How does a small helical binder grip a surface where nonpolar patches lie among charged side chains? It has to cover the greasy parts without leaving charges buried and unpaired. That is the problem at this largely helical site on a DsrE family protein from Thermithiobacillus.

The target sequence: MHWTIIIQSSPDAPQNPAFTALRLAGAAVADGEKVCLFLVEGALQLALQSPDIQGDEHFQAQRDMLLEYIEIGMNVQACGMCLTRECKNEGDLLPGVAKGSMKTLVASIRNSDRVLTF

The starting binder, of 71 residues: STRSEQLFRLWKRTFLKRMRAIKDVSRALARAEARGESREEVERIERELRRVQRAYLVDIDAIEQAMAAVA

Backbone model:
């Protein structure tokens, strides 16, 4: 099946919903699912080459998970409007993260059997 | 360094090891399919894929249960 997982929570947010979403993505891959990750709002920090937040070991673990997902060929997108609002562009993204939009998110959702947000 | 920190480091190492194994076998399956290899060979690789996928689920679940018990 195809899943779209939308992450809006910052990787340093209380209770850490972004980490939970990344753990779910790993379990889904291990269950044989195809996963698309779509990063919006605070979750953009996971996808920036130079994050604006001060990272700790926990933040770095989340980035390492994202990098492994990119390596396995997972479709990872970052919201273009969110990039523009942060005065960033496509060149500021980690290699392998695509610039996405509400249009590409709708396409992902339409092609998915499951959609979750964190 | 606490037990929680030790378990979190184990979680990270296990995640990396098992996810990379899934990547490697998935690529081998894709190559076998692209080359038109025998049904028997494709099925062998599919069984290996299921094995490495299950190893991820089993190992990660066990570590996460241990982390919850310490919390």
């Amino acid at each position: 099946m195809h899943w779209t997982i939308i992450i809006q929570s910052s990787p340093d947010a209380p209770q850490n919903p972004a980490f939970t979403a990344l753990r779910l993505a790993g379990a889904a891959v291990a269950d044989g699912e195809k996963v698309c990750l779509f990063l919006v709002e605070g979750a953009l920090q996971l996808a920036l080459q130079s994050p604006d937040i001060q990272g700790d070991e926990h933040f770095q673990a989340q980035r390492d998970m994202l990098l492994e997902y990119i390596e396995i060929g997972m479709n990872v997108q970052a919201c273009g409007m969110c990039l523009t609002r942060e005065c960033k562009n496509e060149g500021d993204l980690l290699p392998g993260v695509a610039k996405g939009s509400m249009k590409t998110l709708v396409a992902s959702i339409r092609n998915s059997d499951r959609v979750l947000t964190f | 360094s606490t037990r929680s920190e030790q378990l979190f480091r184990l979680w990270k190492r296990t995640f990396l090891k098992r996810m990379r194994a899934i990547k490697d076998v998935s690529r081998a399956l894709a190559r076998a399919e692209a080359r038109g290899e025998s049904r028997e060979e494709v099925e062998r690789i599919e069984r290996e894929l299921r094995r490495v996928q299950r190893a991820y689920l089993v190992d990660i679940d066990a570590i996460e249960q241990a982390m919850a018990a310490v919390a």

Nothing here is measured: all structures and effects on binding are computed predictions. Every mutation is in the binder, and each candidate is built on and compared with the working design, the best so far.

Binder Lys23 rests against target Glu71 and Ile72. Would K23R bind better or worse than the starting design?

Better, by prediction, so it becomes the working design. Arginine touches the same two residues, and binder Lys12 gains packing against target Glu57. The broader charged head may suit this acidic edge, though the contacts hardly explain the gain.

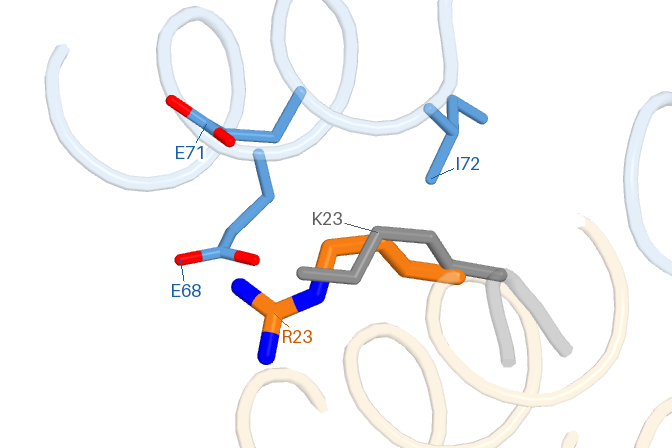
K23R beside target Glu68, Glu71 and Ile72, with the old side chain gray, the new one orange and target residues blue. Here and below, any dashes link polar atoms that lie close in one sampled model; the discussion ignores those that don't recur across predictions.

Binder Phe8 lies against target Phe19, His58 and Ala61. Is the design improved by F8A?

It appears not; predicted binding worsens. Alanine makes no lasting contact, and binder Lys12 loses its packing on target Glu57. A methyl group is probably too small to cover this patch.

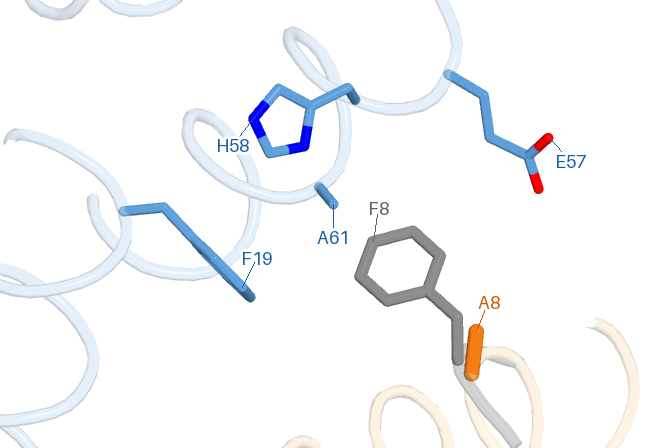
F8A with target Phe19, Glu57, His58 and Ala61.

Binder Arg20 forms a salt bridge with target Glu68, and binder Gln53 touches target Ala30. Does R20H+Q53D improve affinity?

No, predicted affinity drops sharply, and the binder cannot be placed reliably. Losing the salt bridge or putting a carboxylate beside a nonpolar spot could each be responsible.

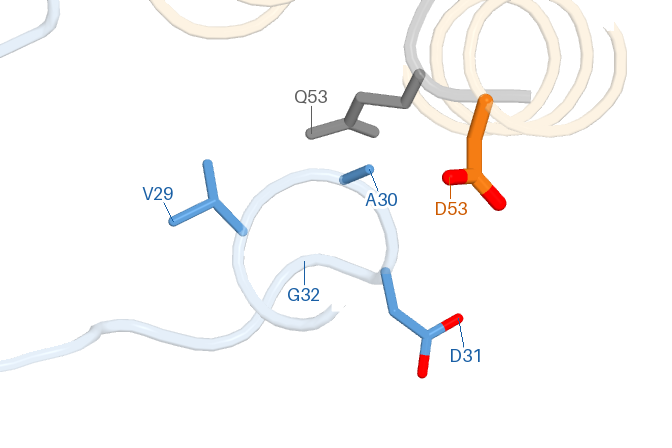
Q53D with target Val29, Ala30, Asp31 and Gly32.

Binder Leu16 contacts target Glu68, while binder Met19 covers target Gly26, Tyr69 and Ile72. Is L16K+M19I likely to gain or lose affinity?

It is predicted to gain, and both mutations are carried forward. Lys16 only grazes Glu68, while Ile19 sits against Glu68, Tyr69 and Ile72; binder Lys12 loses its packing on target Glu57. A positive charge near acids may help, as may a stiffer hydrophobe, but the effects cannot be separated.

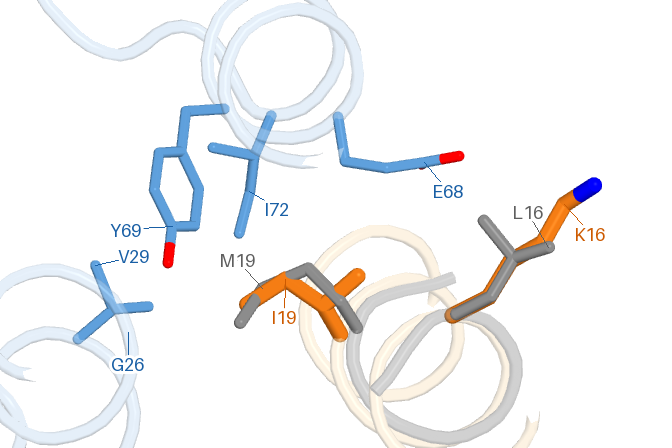
L16K+M19I with target Gly26, Val29, Glu68, Tyr69 and Ile72.

Binder Lys12 pairs with target Glu57 and leans on target Ala61. Should K12L bind worse than the working design?

No, it is expected to bind better, and it joins the working design. Leucine keeps the Ala61 contact, while binder Arg9 takes over the salt bridge to Glu57 and binder Lys16 forms one with target Asp64. A hydrophobe seems to suit this position, with its neighbors handling the charges.

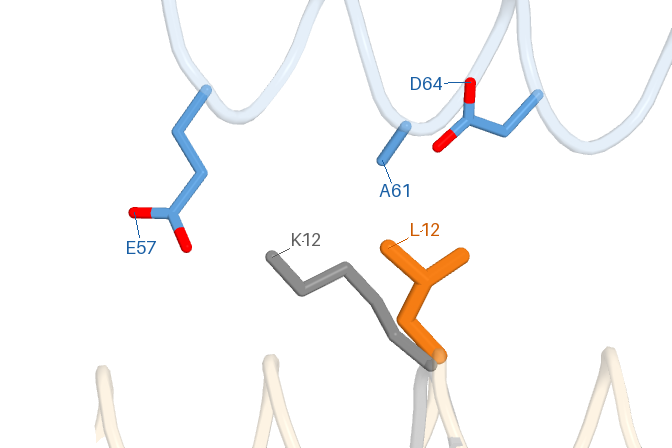
K12L with target Glu57, Ala61 and Asp64.

Binder Lys16 now pairs with target Asp64, and binder Leu57 covers target Ala27 and Ala30. Would K16L+L57F bind better or worse?

Worse, in the prediction. Leu16 touches Asp64 and Glu68 without a salt bridge, and Phe57 extends to target Asp31. Binder Tyr56 gains a hydrogen bond to the Ala27 backbone, but binder Phe15 and Ile19 lose some packing. The missing charge pair or the bulkier ring could be the cause.

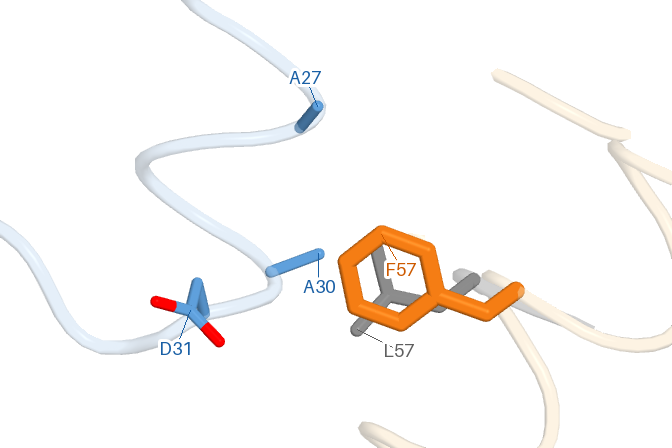
L57F with target Ala27, Ala30 and Asp31.

Binder Phe15 nestles against target Met65, Glu68 and Tyr69. Is the design improved by F15W?

Apparently not; modelled binding weakens. Tryptophan keeps those partners, and binder Tyr56 gains a hydrogen bond to the target Ala27 backbone. However, binder Ile22 leaves target Ile72 and binder Leu57 leaves Ala27, suggesting that the larger ring shifts the helices.

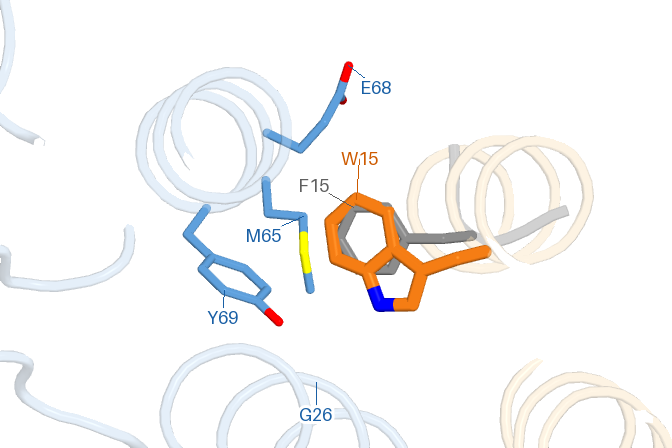
F15W with target Gly26, Met65, Glu68 and Tyr69.

The binder's own Ala30 and Asp59 make no persistent contact with the target. Does A30E+D59S improve affinity?

No, predicted affinity is steady, and the working design stands. Neither new residue engages the target, which probably explains the indifference.

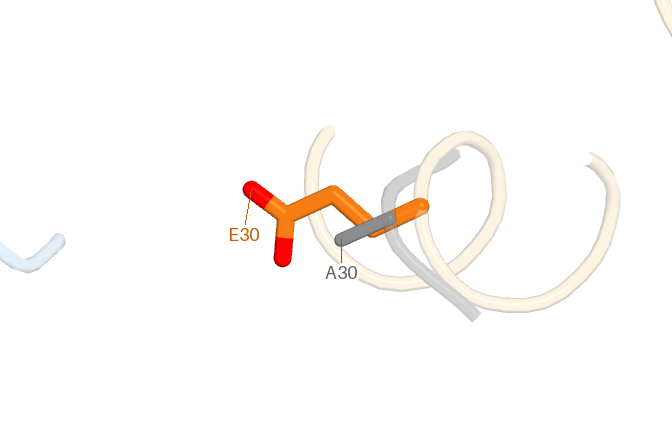
A30E, with no target residue near enough to draw.

Is F15M, replacing the binder ring that meets target Met65, Glu68 and Tyr69, likely to gain or lose affinity?

A large loss is predicted. Methionine retains only Met65, and binder Ile22 slips off target Ile72, despite a new salt bridge from binder Arg23 to target Glu71. A slender, flexible chain apparently cannot replace the flat ring.

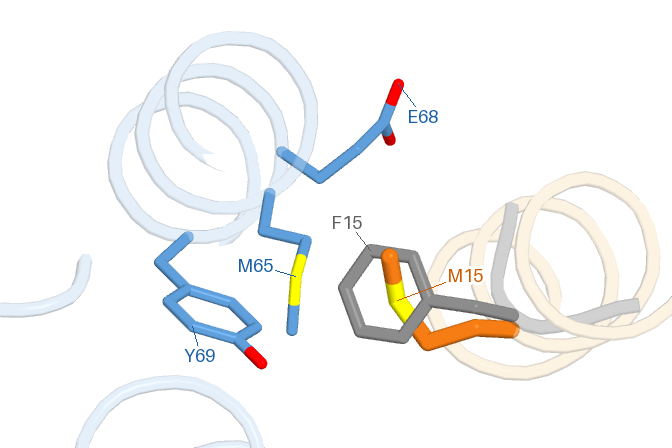
F15M with target Met65, Glu68 and Tyr69.

Binder Phe8 touches target Phe19, His58 and Ala61, and binder Arg23 touches target Glu71 and Ile72. Should F8M+R23D bind worse?

Yes, far worse by prediction. Met8 keeps only Phe19 and Asp23 only Ile72, while binder Trp11, Ile19 and Ile22 also lose contacts. Thinner packing and an acid near Glu71 may both contribute.

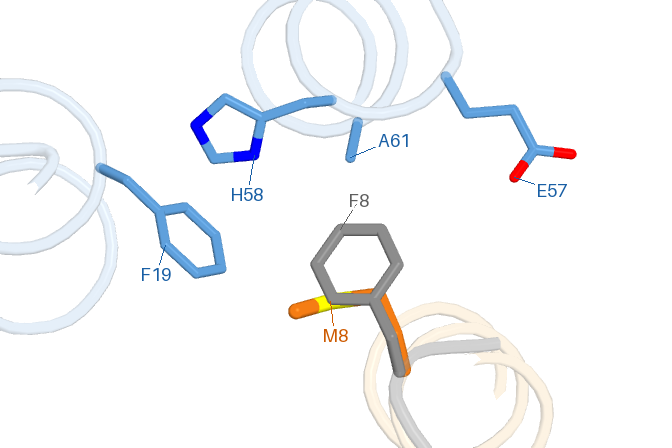
F8M with target Phe19, Glu57, His58 and Ala61.

Would F15Y, adding a hydroxyl to the binder ring beside target Met65, Glu68 and Tyr69, bind better or worse?

Neither; the prediction is about the same, so phenylalanine stays. Tyrosine preserves the packing and hydrogen-bonds to Tyr69 and the Met65 backbone, though binder Ile22 loses target Ile72. The new bonds may merely repay the cost of removing the hydroxyl from water.

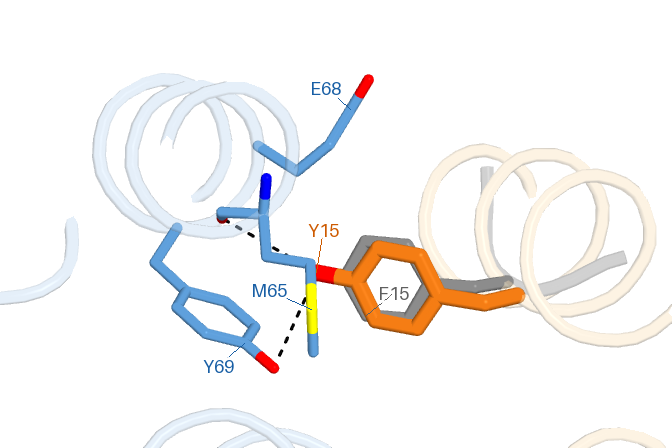
F15Y with target Met65, Glu68 and Tyr69.

Binder Phe15 contacts target Met65, Glu68 and Tyr69, while binder Arg27 holds target Glu71 by a salt bridge and a backbone hydrogen bond. Is the design improved by F15I+R27K?

It appears not; predicted binding is far worse, with no trustworthy arrangement of the complex. Losing the ring is a plausible cause, given F15M, but lysine may also fail to reproduce arginine's double hold.

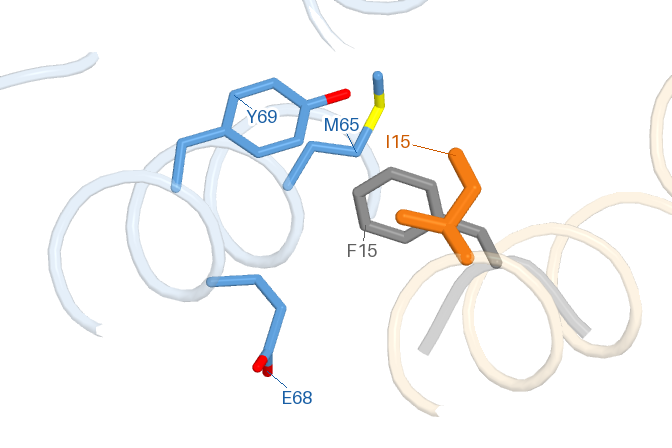
F15I with target Met65, Glu68 and Tyr69.

Binder Glu64 forms a salt bridge with the target's Arg23. Does E64R improve affinity?

No, computed affinity falls steeply. Two positive charges now sit close together, and binder Ile19 loses target Glu68, Tyr69 and Ile72. Repulsion probably disturbs the fit well beyond the mutation.

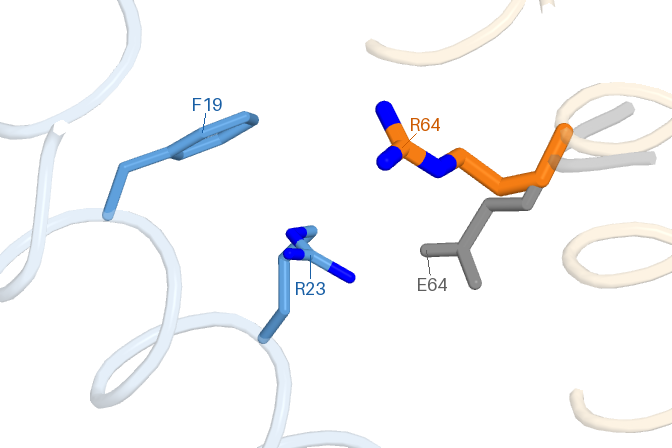
E64R with target Phe19 and Arg23.

Is F8W, enlarging the binder ring that meets target Phe19, His58 and Ala61, likely to gain or lose affinity?

It is expected to lose. Tryptophan touches only Phe19. Since alanine also fares worse here, shape seems to matter more than sheer bulk.

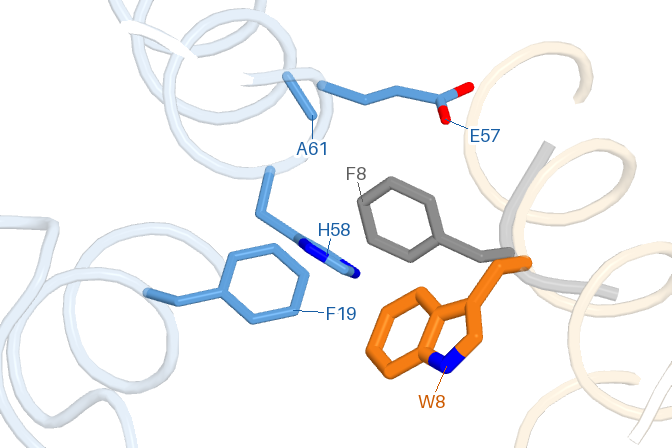
F8W with target Phe19, Glu57, His58 and Ala61.

Binder Trp11 spans target Phe19, Arg23 and Met65, and binder Leu57 lies on target Ala27 and Ala30. Should W11F+L57Y bind worse?

Yes, the prediction is much worse. Phe11 no longer reaches target Arg23. Tyr57 hydrogen-bonds to target Asp31 and the Ala27 backbone, but binder Ile19, Ile22 and Arg23 lose contacts, and binder Glu5 approaches the like-charged target Glu57. Either mutation might be unseating the binder.

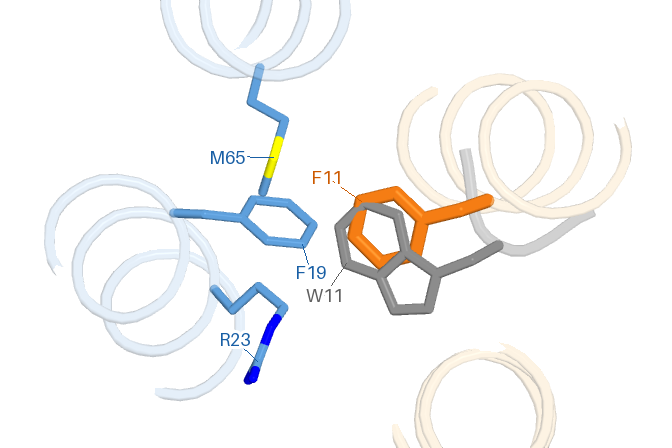
W11F with target Phe19, Arg23 and Met65.

Would E64H, replacing the binder acid paired with target Arg23, bind better or worse?

Worse, according to the model. Histidine only brushes the arginine. Being mostly neutral, it probably forfeits the attraction without adding repulsion, consistent with a smaller loss than for E64R.

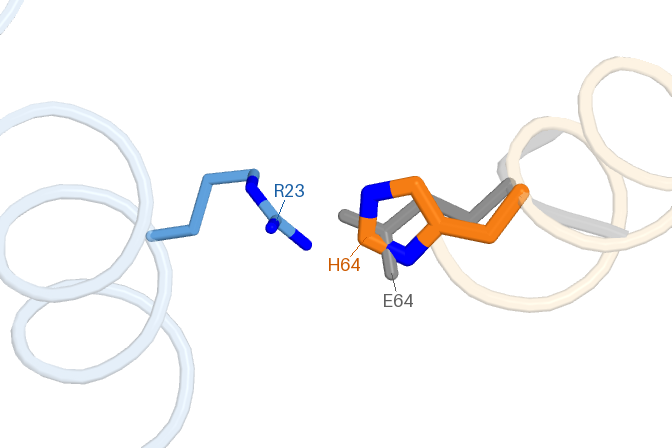
E64H with target Arg23.

Binder Ile22 sits against target Ala30 and Ile72. Is the design improved by I22V?

It seems not; predicted binding declines. Valine makes only glancing contact with target Val29 and Ile72. One carbon shorter, it likely leaves this nonpolar patch underfilled.

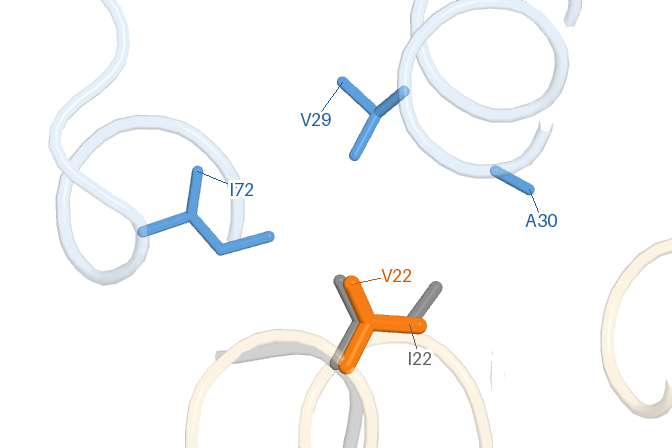
I22V with target Val29, Ala30 and Ile72.

The best design overall is therefore K12L+L16K+M19I+K23R, predicted to bind far better than the start, with a confidently modelled interface.

Its sequence: STRSEQLFRLWLRTFKKRIRAIRDVSRALARAEARGESREEVERIERELRRVQRAYLVDIDAIEQAMAAVA

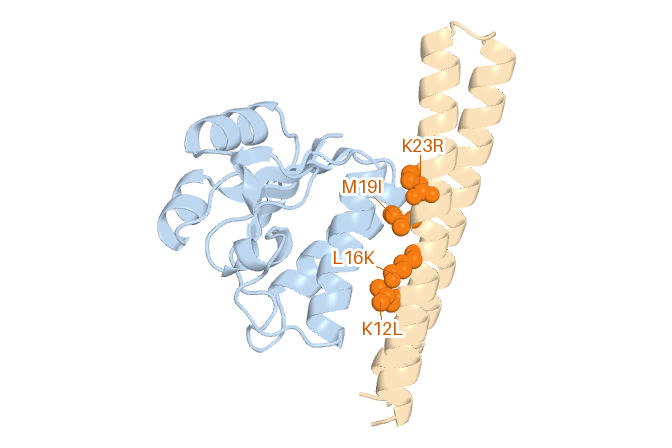
The final complex, with the target pale blue, the binder pale orange and side chains that differ from the start as orange spheres.

What, then, does this target want from a binder? The predictions favor a closely fitted nonpolar strip on the first helix. That means phenylalanine at binder position 8 against target Phe19, His58 and Ala61, and phenylalanine or tyrosine at 15 against target Met65, Glu68 and Tyr69. It also means leucine at 12 over target Ala61 and isoleucine at 22 against target Ala30 and Ile72. Binder Trp11, Ile19 and Leu57 complete the packing, though each is changed only alongside another mutation.

Around that strip, the predictions favor complementary charges. Binder Arg9, Lys16 and Arg20 pair with target Glu57, Asp64 and Glu68 respectively, and binder Arg23 and Arg27 flank target Glu71. On the second helix, an acid at binder position 64 meets target Arg23.

They disfavor like charges facing each other, tryptophan at binder position 8 or 15, loss of either of those rings, and a shorter side chain at 22. Added hydrogen bonds bring no predicted gain in the candidates where packing slips elsewhere.